Side chain by side chain on a minibinder for an isochorismatase-like protein

The target is an isochorismatase-like domain-containing protein from Acetoanaerobium.

Target sequence: MKKILLVVDFQKDFVDGTLGFEKAVALDIKIAQRLKKAKEDNEIILFTMDTHQPNYLETQEGKNLPVEHCIEESEGWKLYGETGKVIENPIYIKKPTFGGLGLIEILCPYSDEETEIEICGVVTNMCVISNAVICKAVLPEALITINSQLCASFDDNLHDEAIHVMESMQMKII

Starting minibinder sequence: VEELFERLLEILERLAESDDPAERRRLRREFARLFDEAIQDGDATDEDHEELQAIAREFLRLRRR

In silico complex, binder last:
Amino acid sequence: MKKILLVVDFQKDFVDGTLGFEKAVALDIKIAQRLKKAKEDNEIILFTMDTHQPNYLETQEGKNLPVEHCIEESEGWKLYGETGKVIENPIYIKKPTFGGLGLIEILCPYSDEETEIEICGVVTNMCVISNAVICKAVLPEALITINSQLCASFDDNLHDEAIHVMESMQMKII
Amino acid sequence: VEELFERLLEILERLAESDDPAERRRLRREFARLFDEAIQDGDATDEDHEELQAIAREFLRLRRR
């Protein structure tokens, strides 16, 4: 049984920076504790990282959300808080949009393994659900678990709706 | 880390050449085992992780046979 923990976009700009919100700040200690457990249990730990270049405002996303954020190597791009201190050399899956195509490459070697993937992070109805769908597509036999207590959105209704949609796609909600 | 990359690449070569389903399955399982060891290496750098992703990309291409 391969156990994978995927932490989605828990970066300063999404937590207490330019696109931050209080519920994301509240996750930090809890995600850090989950990471310490994953490390002790030798789970595979992956981080998706929203990653933009200085031309962000000229991109399709930048025209629809004209708030510069997560510019590669900026302070706002880095993993937030206590969570960012747990793993010494994190495995980053950098992505310029909601879903990280790098997940396809990283996960496909486990296609012949019994696999569990636990997913946490921000934002539940955007990057979390996008990457959960990618994980399910790459590893259709894997048990995908959404740790809803370690996910957050700036919109509580969208959070709940995203959780229900993921559950309807045969993902386990905890 | 460098020794694991060499072994992963050797498995990719064998996968590229094999048409035997049983051999291909053994190679894929061996790849997964070594890939897991490489990705969990605490001393791996960002450059090492990028190379692992490139190796995994080639693995994905070869799996579809």

Every structure and every effect on binding described here is a computed prediction, not a measurement.

The first trial makes the replacement R28G in the binder's second helix, where Arg28 forms a salt bridge with the target's Asp112. The change is predicted to decrease the binder's affinity for the target, so the starting design remains the running best. Gly28 makes no lasting contact. The binder's Arg63 pairs with Asp112 instead, but gives up its hydrogen bond to the backbone of target Cys108, and the exchange probably does not cover the loss.

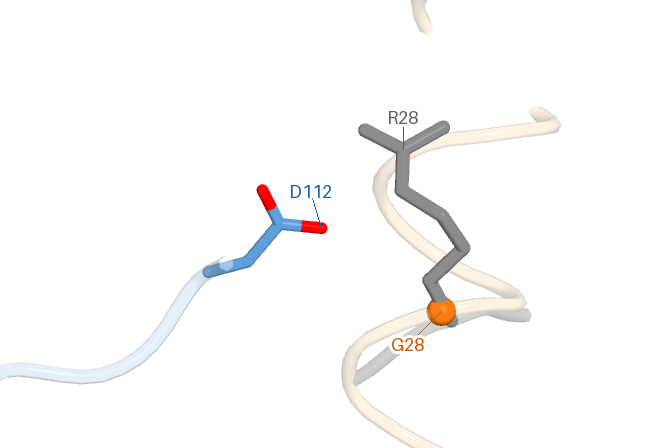
R28G beside target Asp112, with the old side chain in gray, the new one in orange and the target in blue. The close-ups each come from a single predicted structure, whose polar contacts are dashed; the text goes by what most predictions agree on, which may be fewer bonds.

Next comes A44Q, in the loop between the binder's second and third helices, where Ala44 only brushes the target's Asn89. Per the predictions, A44Q appears to compromise binding, and it is dropped. Glutamine has the same faint contact, so the contacts do not explain the decline.

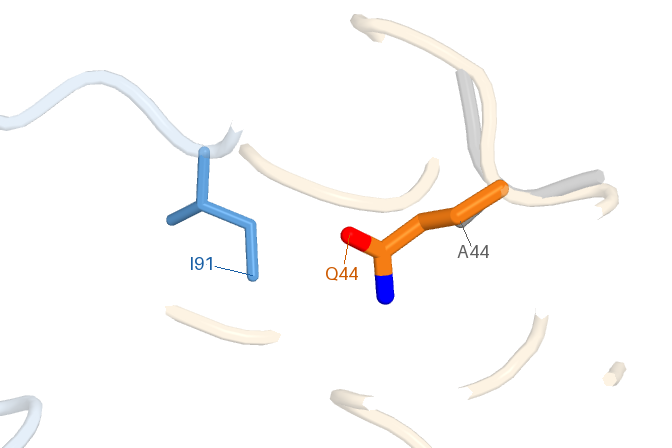
A44Q, shown with target Ile91.

In the binder's third helix, Gln53 hydrogen bonds to the backbone of target Tyr92 and rests against target Ile106. If the binder is given Q53R, it is expected to bind about as well as before, and glutamine stays. Arginine keeps the Ile106 contact and trades the hydrogen bond for a salt bridge with target Glu105, plausibly an even exchange.

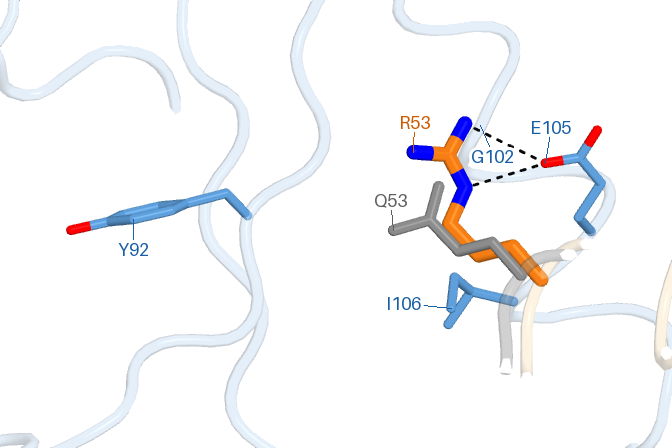
Q53R among target Tyr92, Gly102, Glu105 and Ile106.

R63K alters the end of that helix, where the binder's Arg63 hydrogen bonds to target Ser111 and the backbone of target Cys108. The change leaves predicted affinity essentially unaltered and is not kept. Lysine only grazes Ser111, which suggests that those hydrogen bonds add little.

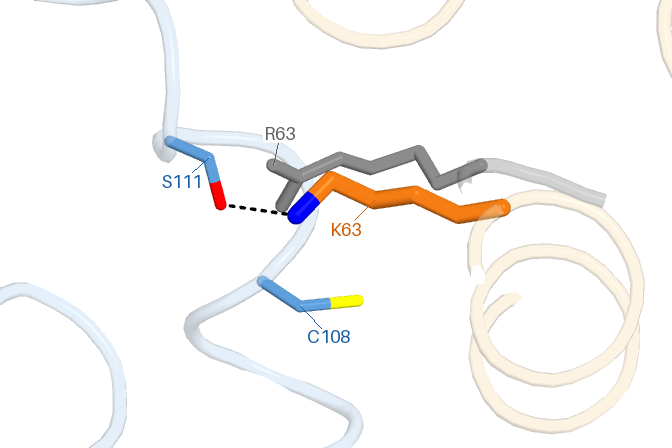
R63K near target Cys108 and Ser111.

F31W enlarges a ring in the binder's second helix, where Phe31 lies against the target's Pro109. In the modelling, F31W appears to weaken binding, so phenylalanine stays. Tryptophan still meets Pro109, the binder's Ala32 joins it there, and the binder's Glu50 gains a salt bridge with target Lys94. These gains do not account for the result, though the bulkier ring may fit less comfortably.

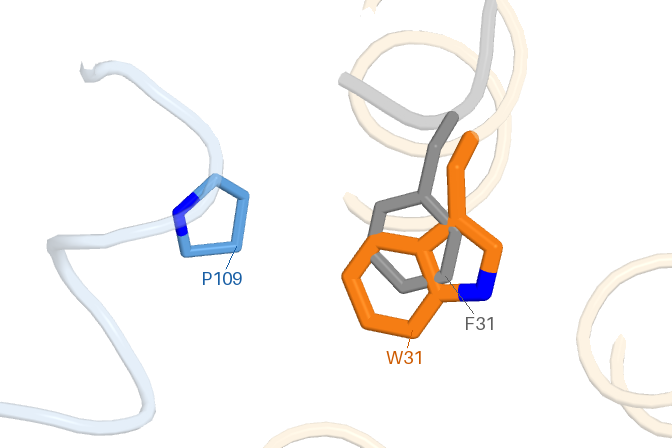
F31W beside target Pro109.

R63Q puts a neutral side chain in place of the binder's Arg63, with its hydrogen bonds to target Ser111 and the Cys108 backbone. Given this replacement, the binder is expected to bind much as before, and the running best stands. Glutamine makes only slight contact with Cys108, so even the positive charge seems dispensable here.

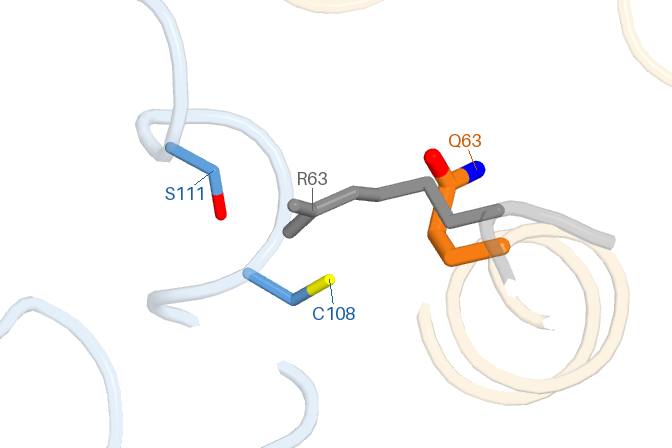
R63Q near target Cys108 and Ser111.

D43E lengthens an acidic side chain in the binder's loop, where Asp43 just reaches the target's Asn89. The change makes no real difference to computed affinity and is set aside. Glutamate carries the same charge and the same marginal contact, which is probably why little happens.

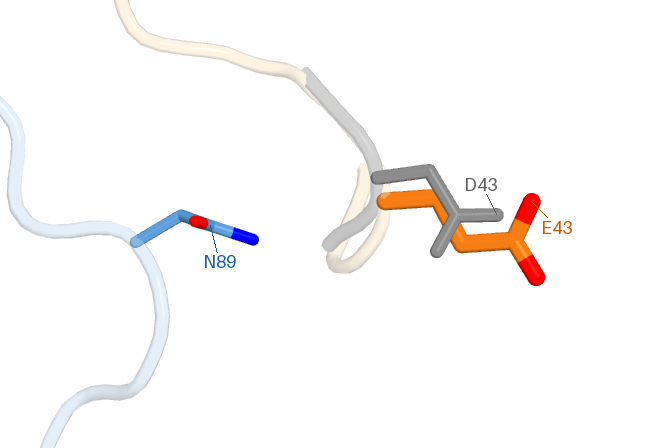
D43E beside target Asn89.

H49R sits early in the binder's third helix, where His49 leans on the target's Asn89 and Ile91. Per the predictions, H49R appears to boost binding greatly, and this design becomes the running best. Arg49 still lies against Ile91, and it now hydrogen bonds to Asn89 itself and to the target backbone at Asn89 and Pro90. Arginine is long and rich in hydrogen bond donors, so it likely reaches oxygens along this target loop that histidine cannot.

Other contacts shift too. The binder's Gln53 settles against target Glu105 and its Arg63 against target Ser111, while their respective bonds to the target backbone at Tyr92 and Cys108 disappear. The binder's Phe35 also leaves target Tyr110.

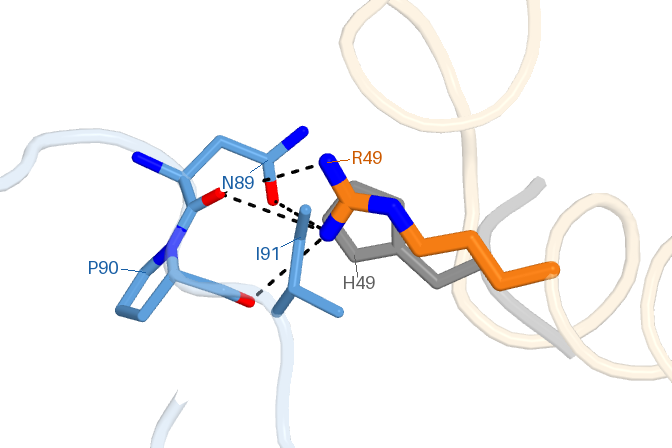
H49R with target Asn89, Pro90 and Ile91.

With Arg49 carried forward, Q40E adds a charge at the end of the binder's second helix, where Gln40 now only skims the target's Glu43 and Ile44. If the binder is given Q40E, it is expected to bind worse, so glutamine stays. Glutamate skims the same residues, and the binder's Asp36 no longer rests against target Tyr110. Repulsion from the target's acidic Glu43 is a plausible cause.

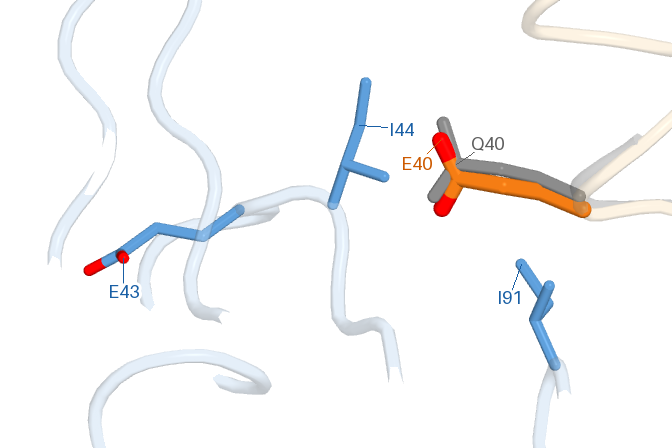
Q40E with target Glu43, Ile44 and Ile91.

Q53M replaces the binder's Gln53, which in the running best hydrogen bonds to target Glu105 and lies against both it and target Ile106. The change leaves modelled affinity about the same and is not adopted. Methionine sits against the target's Gly102 and Glu105 with no hydrogen bond. As with arginine earlier, a long, flexible side chain seems able to find equivalent contacts.

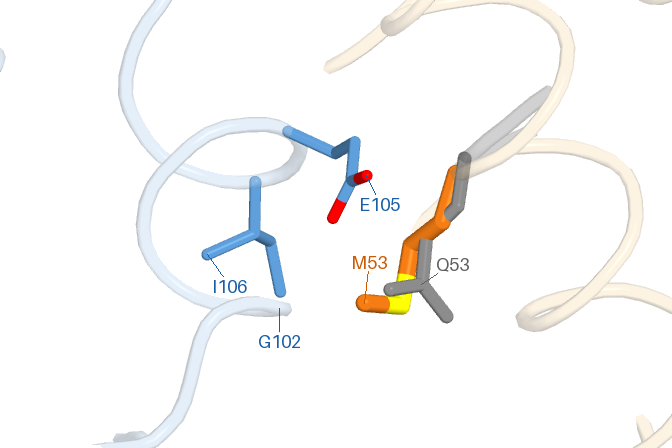
Q53M among target Gly102, Glu105 and Ile106.

R63K is now tried alongside Arg49, in a design where the binder's Arg63 both touches and hydrogen bonds to target Ser111. In the predictions, R63K appears to be neutral, and arginine stays. Lysine keeps the contact without the hydrogen bond, again suggesting that the bond is worth little.

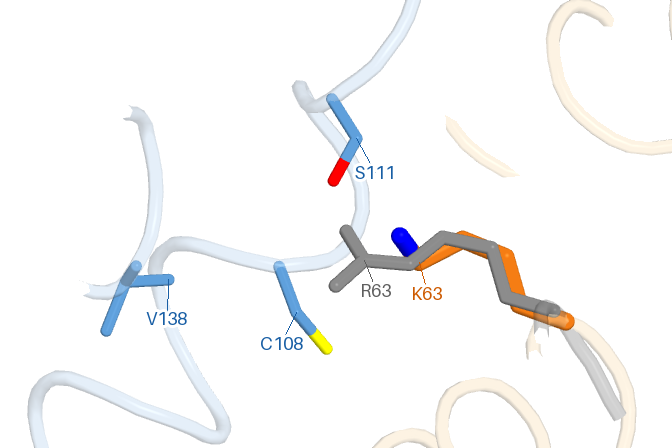
R63K with target Cys108, Ser111 and Val138.

R25Q removes a charge from the binder's second helix, where Arg25 has only a glancing contact with target Asp112. With R25Q, the binder is expected to bind no differently, and the running best is unchanged. Glutamine is just as peripheral, and the binder's Arg28 is presumably the partner that matters for Asp112.

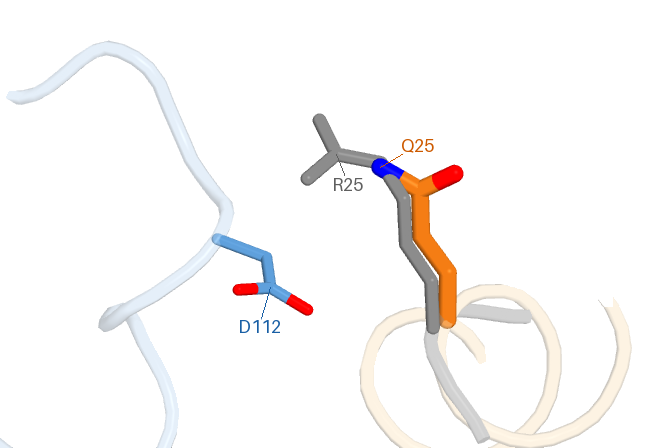
R25Q near target Asp112.

F59R replaces an aromatic ring in the binder's third helix, where Phe59 covers the target's Cys108 and Pro109. The change sharply decreases predicted affinity and is discarded. Arginine only brushes those residues and target Asp112. The binder's Asp36 loses its hold on target Tyr110, and its Arg49 loses a hydrogen bond to target Asn89. New contacts from binder Ala32, Phe35 and Leu60, to target Glu113, Tyr110 and Ile104 respectively, do not compensate. A charged group is probably a poor cover for this nonpolar patch.

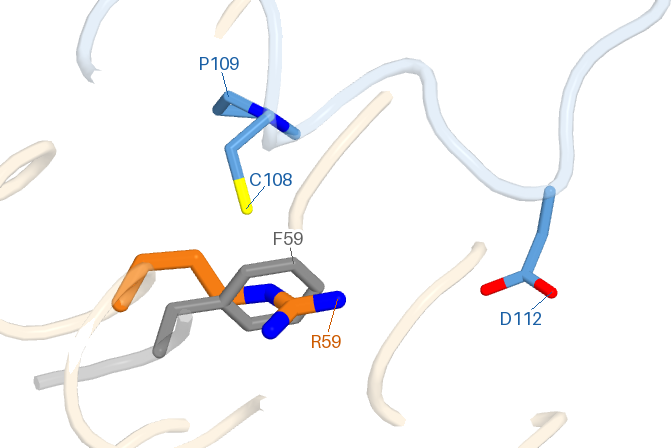
F59R with target Cys108, Pro109 and Asp112.

R57K exchanges one positive residue for another in the same helix, where the binder's Arg57 lies along target Glu105 and forms a salt bridge with it. As modelled, R57K appears to compromise binding, so arginine stays. Lysine still touches Glu105 but makes no salt bridge, suggesting that the pairing depends on arginine's reach and broad tip as well as its charge.

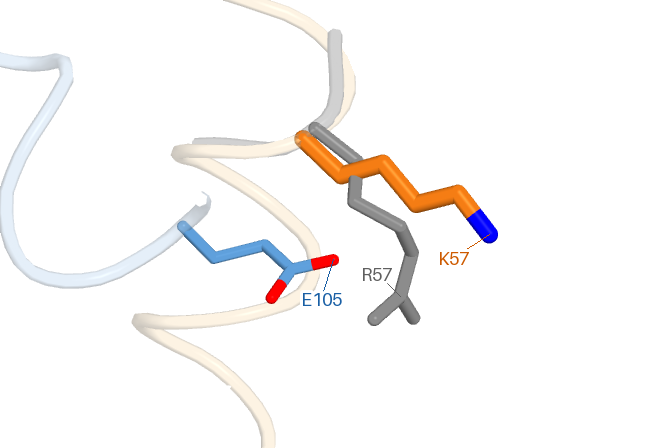
R57K beside target Glu105.

A32G removes a methyl group from the binder's second helix, where Ala32 lightly touches the target's Pro109, Tyr110 and Glu113. If the binder is given A32G, it is expected to bind better, and the replacement joins H49R in the running best. Gly32 remains in faint contact with Pro109 and Tyr110, while the binder's Arg63 gains a hydrogen bond to the backbone of target Val138. Glycine usually costs a helix some stability, but here less bulk may let the surfaces settle together. The contacts alone do not establish the cause.

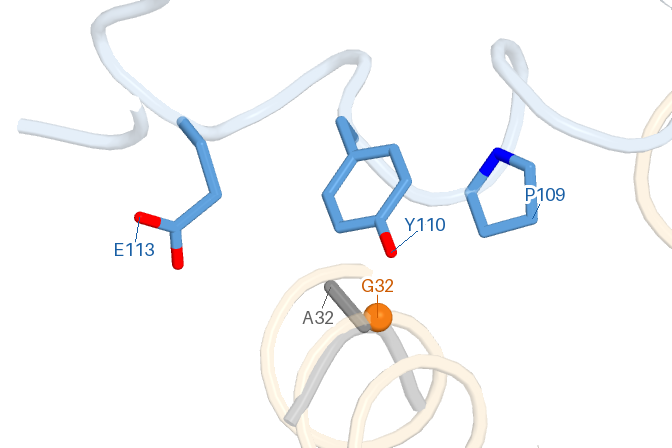
A32G with target Pro109, Tyr110 and Glu113.

A44L returns to the binder's loop, where the backbone of Ala44 now hydrogen bonds to target Asn89. The change is predicted to decrease affinity greatly, so alanine stays. Leu44 merely grazes Asn89, and the binder's Gln53 loses its contacts with target Glu105 and Ile106, although its Arg29 comes to rest on target Asp112. Since polar glutamine also fares worse here, size is the likely problem, perhaps because a larger side chain reshapes the loop.

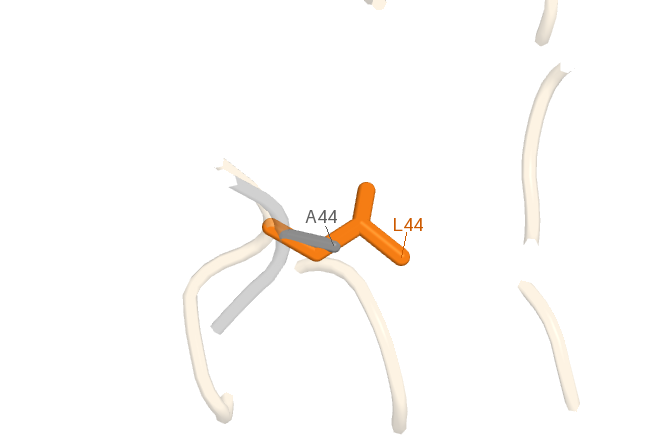
A close-up of A44L in the binder.

D19T lies in the loop before the binder's second helix, where Asp19 has no persistent contact with the target. Per the predictions, D19T appears to be neutral, and it is not kept. Threonine also stays clear of the target. The bond from binder Arg63 to target Val138 disappears at no evident cost, which argues against it as the source of the A32G gain.

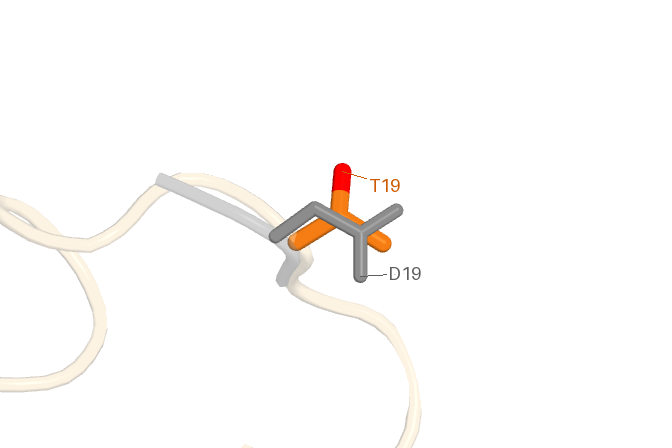
A close-up of D19T in the binder.

R63K is tried on the Gly32 design, where the binder's Arg63 rests on target Ser111 and hydrogen bonds to both it and the backbone of target Val138. Given R63K, the binder is expected to bind about equally well, and the running best stands. Lysine touches Ser111 but makes neither bond, further evidence that this position is tolerant.

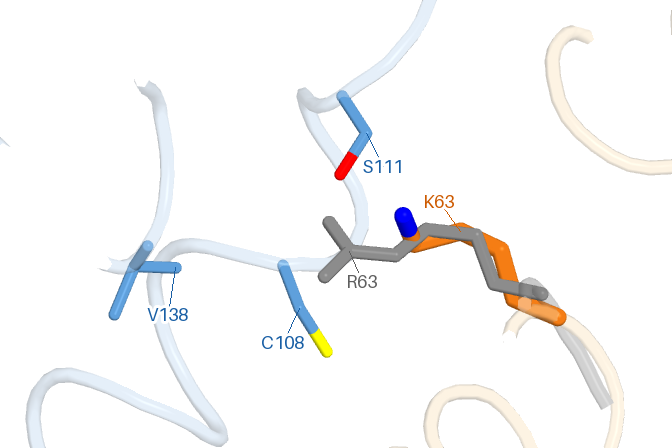
R63K among target Cys108, Ser111 and Val138.

F35M swaps a ring for a flexible nonpolar chain in the binder's second helix, where Phe35 presses against the target's Ile106 and Pro109. The change greatly decreases predicted affinity and is dropped. The complex can no longer be modelled reliably, so no contacts can be assigned to methionine. The broad, rigid ring may be what seats this helix on the target.

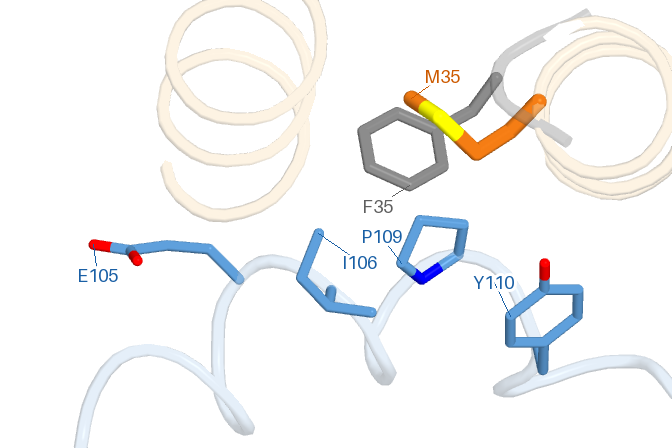
F35M with target Glu105, Ile106, Pro109 and Tyr110.

The best design overall carries H49R and A32G, and it is predicted to bind far better than the starting design, with a confidently modelled interface.

Final sequence: VEELFERLLEILERLAESDDPAERRRLRREFGRLFDEAIQDGDATDEDREELQAIAREFLRLRRR

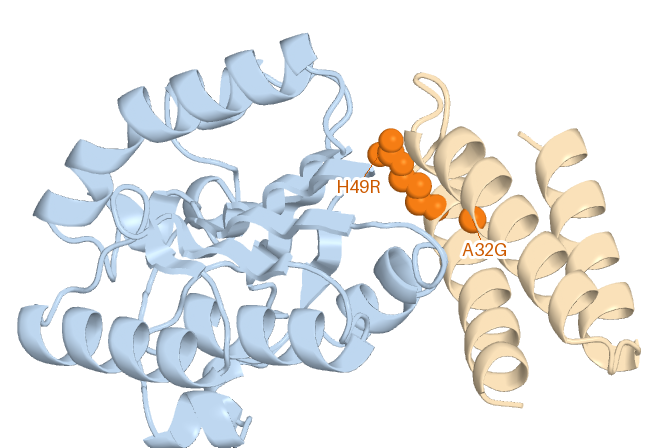
The whole final complex, with the target in pale blue, the binder in pale orange and the side chains that differ from the start as orange spheres.

Against this target, the predictions favor a nonpolar center, with binder Phe31, Phe35 and Phe59 over the patch formed by target Ile106, Cys108 and Pro109. Phenylalanine is preferred to the one alternative tried at each: plainly to tryptophan at 31, and strongly to methionine at 35 and arginine at 59.

Around that center, they favor arginine at binder position 49 to hydrogen bond with the target loop at Asn89 and Pro90, the largest gain seen. They also favor arginines at 28 and 57 to pair with target Asp112 and Glu105. Small residues do best at two binder positions: glycine at 32, facing target Pro109 and Tyr110, and alanine at 44, whose backbone meets target Asn89. The binder's Asp36, Ile39, Gly42, Ala56 and Leu60 also make contacts, but their preferences are untested, while positions 19, 25, 43, 53 and 63 tolerate the replacements tried.

The predictions disfavor bulk at binder position 44, a negative charge at 40 near target Glu43, giving up the salt bridges at 28 or 57, and stripping the aromatic rings from the target's nonpolar patch.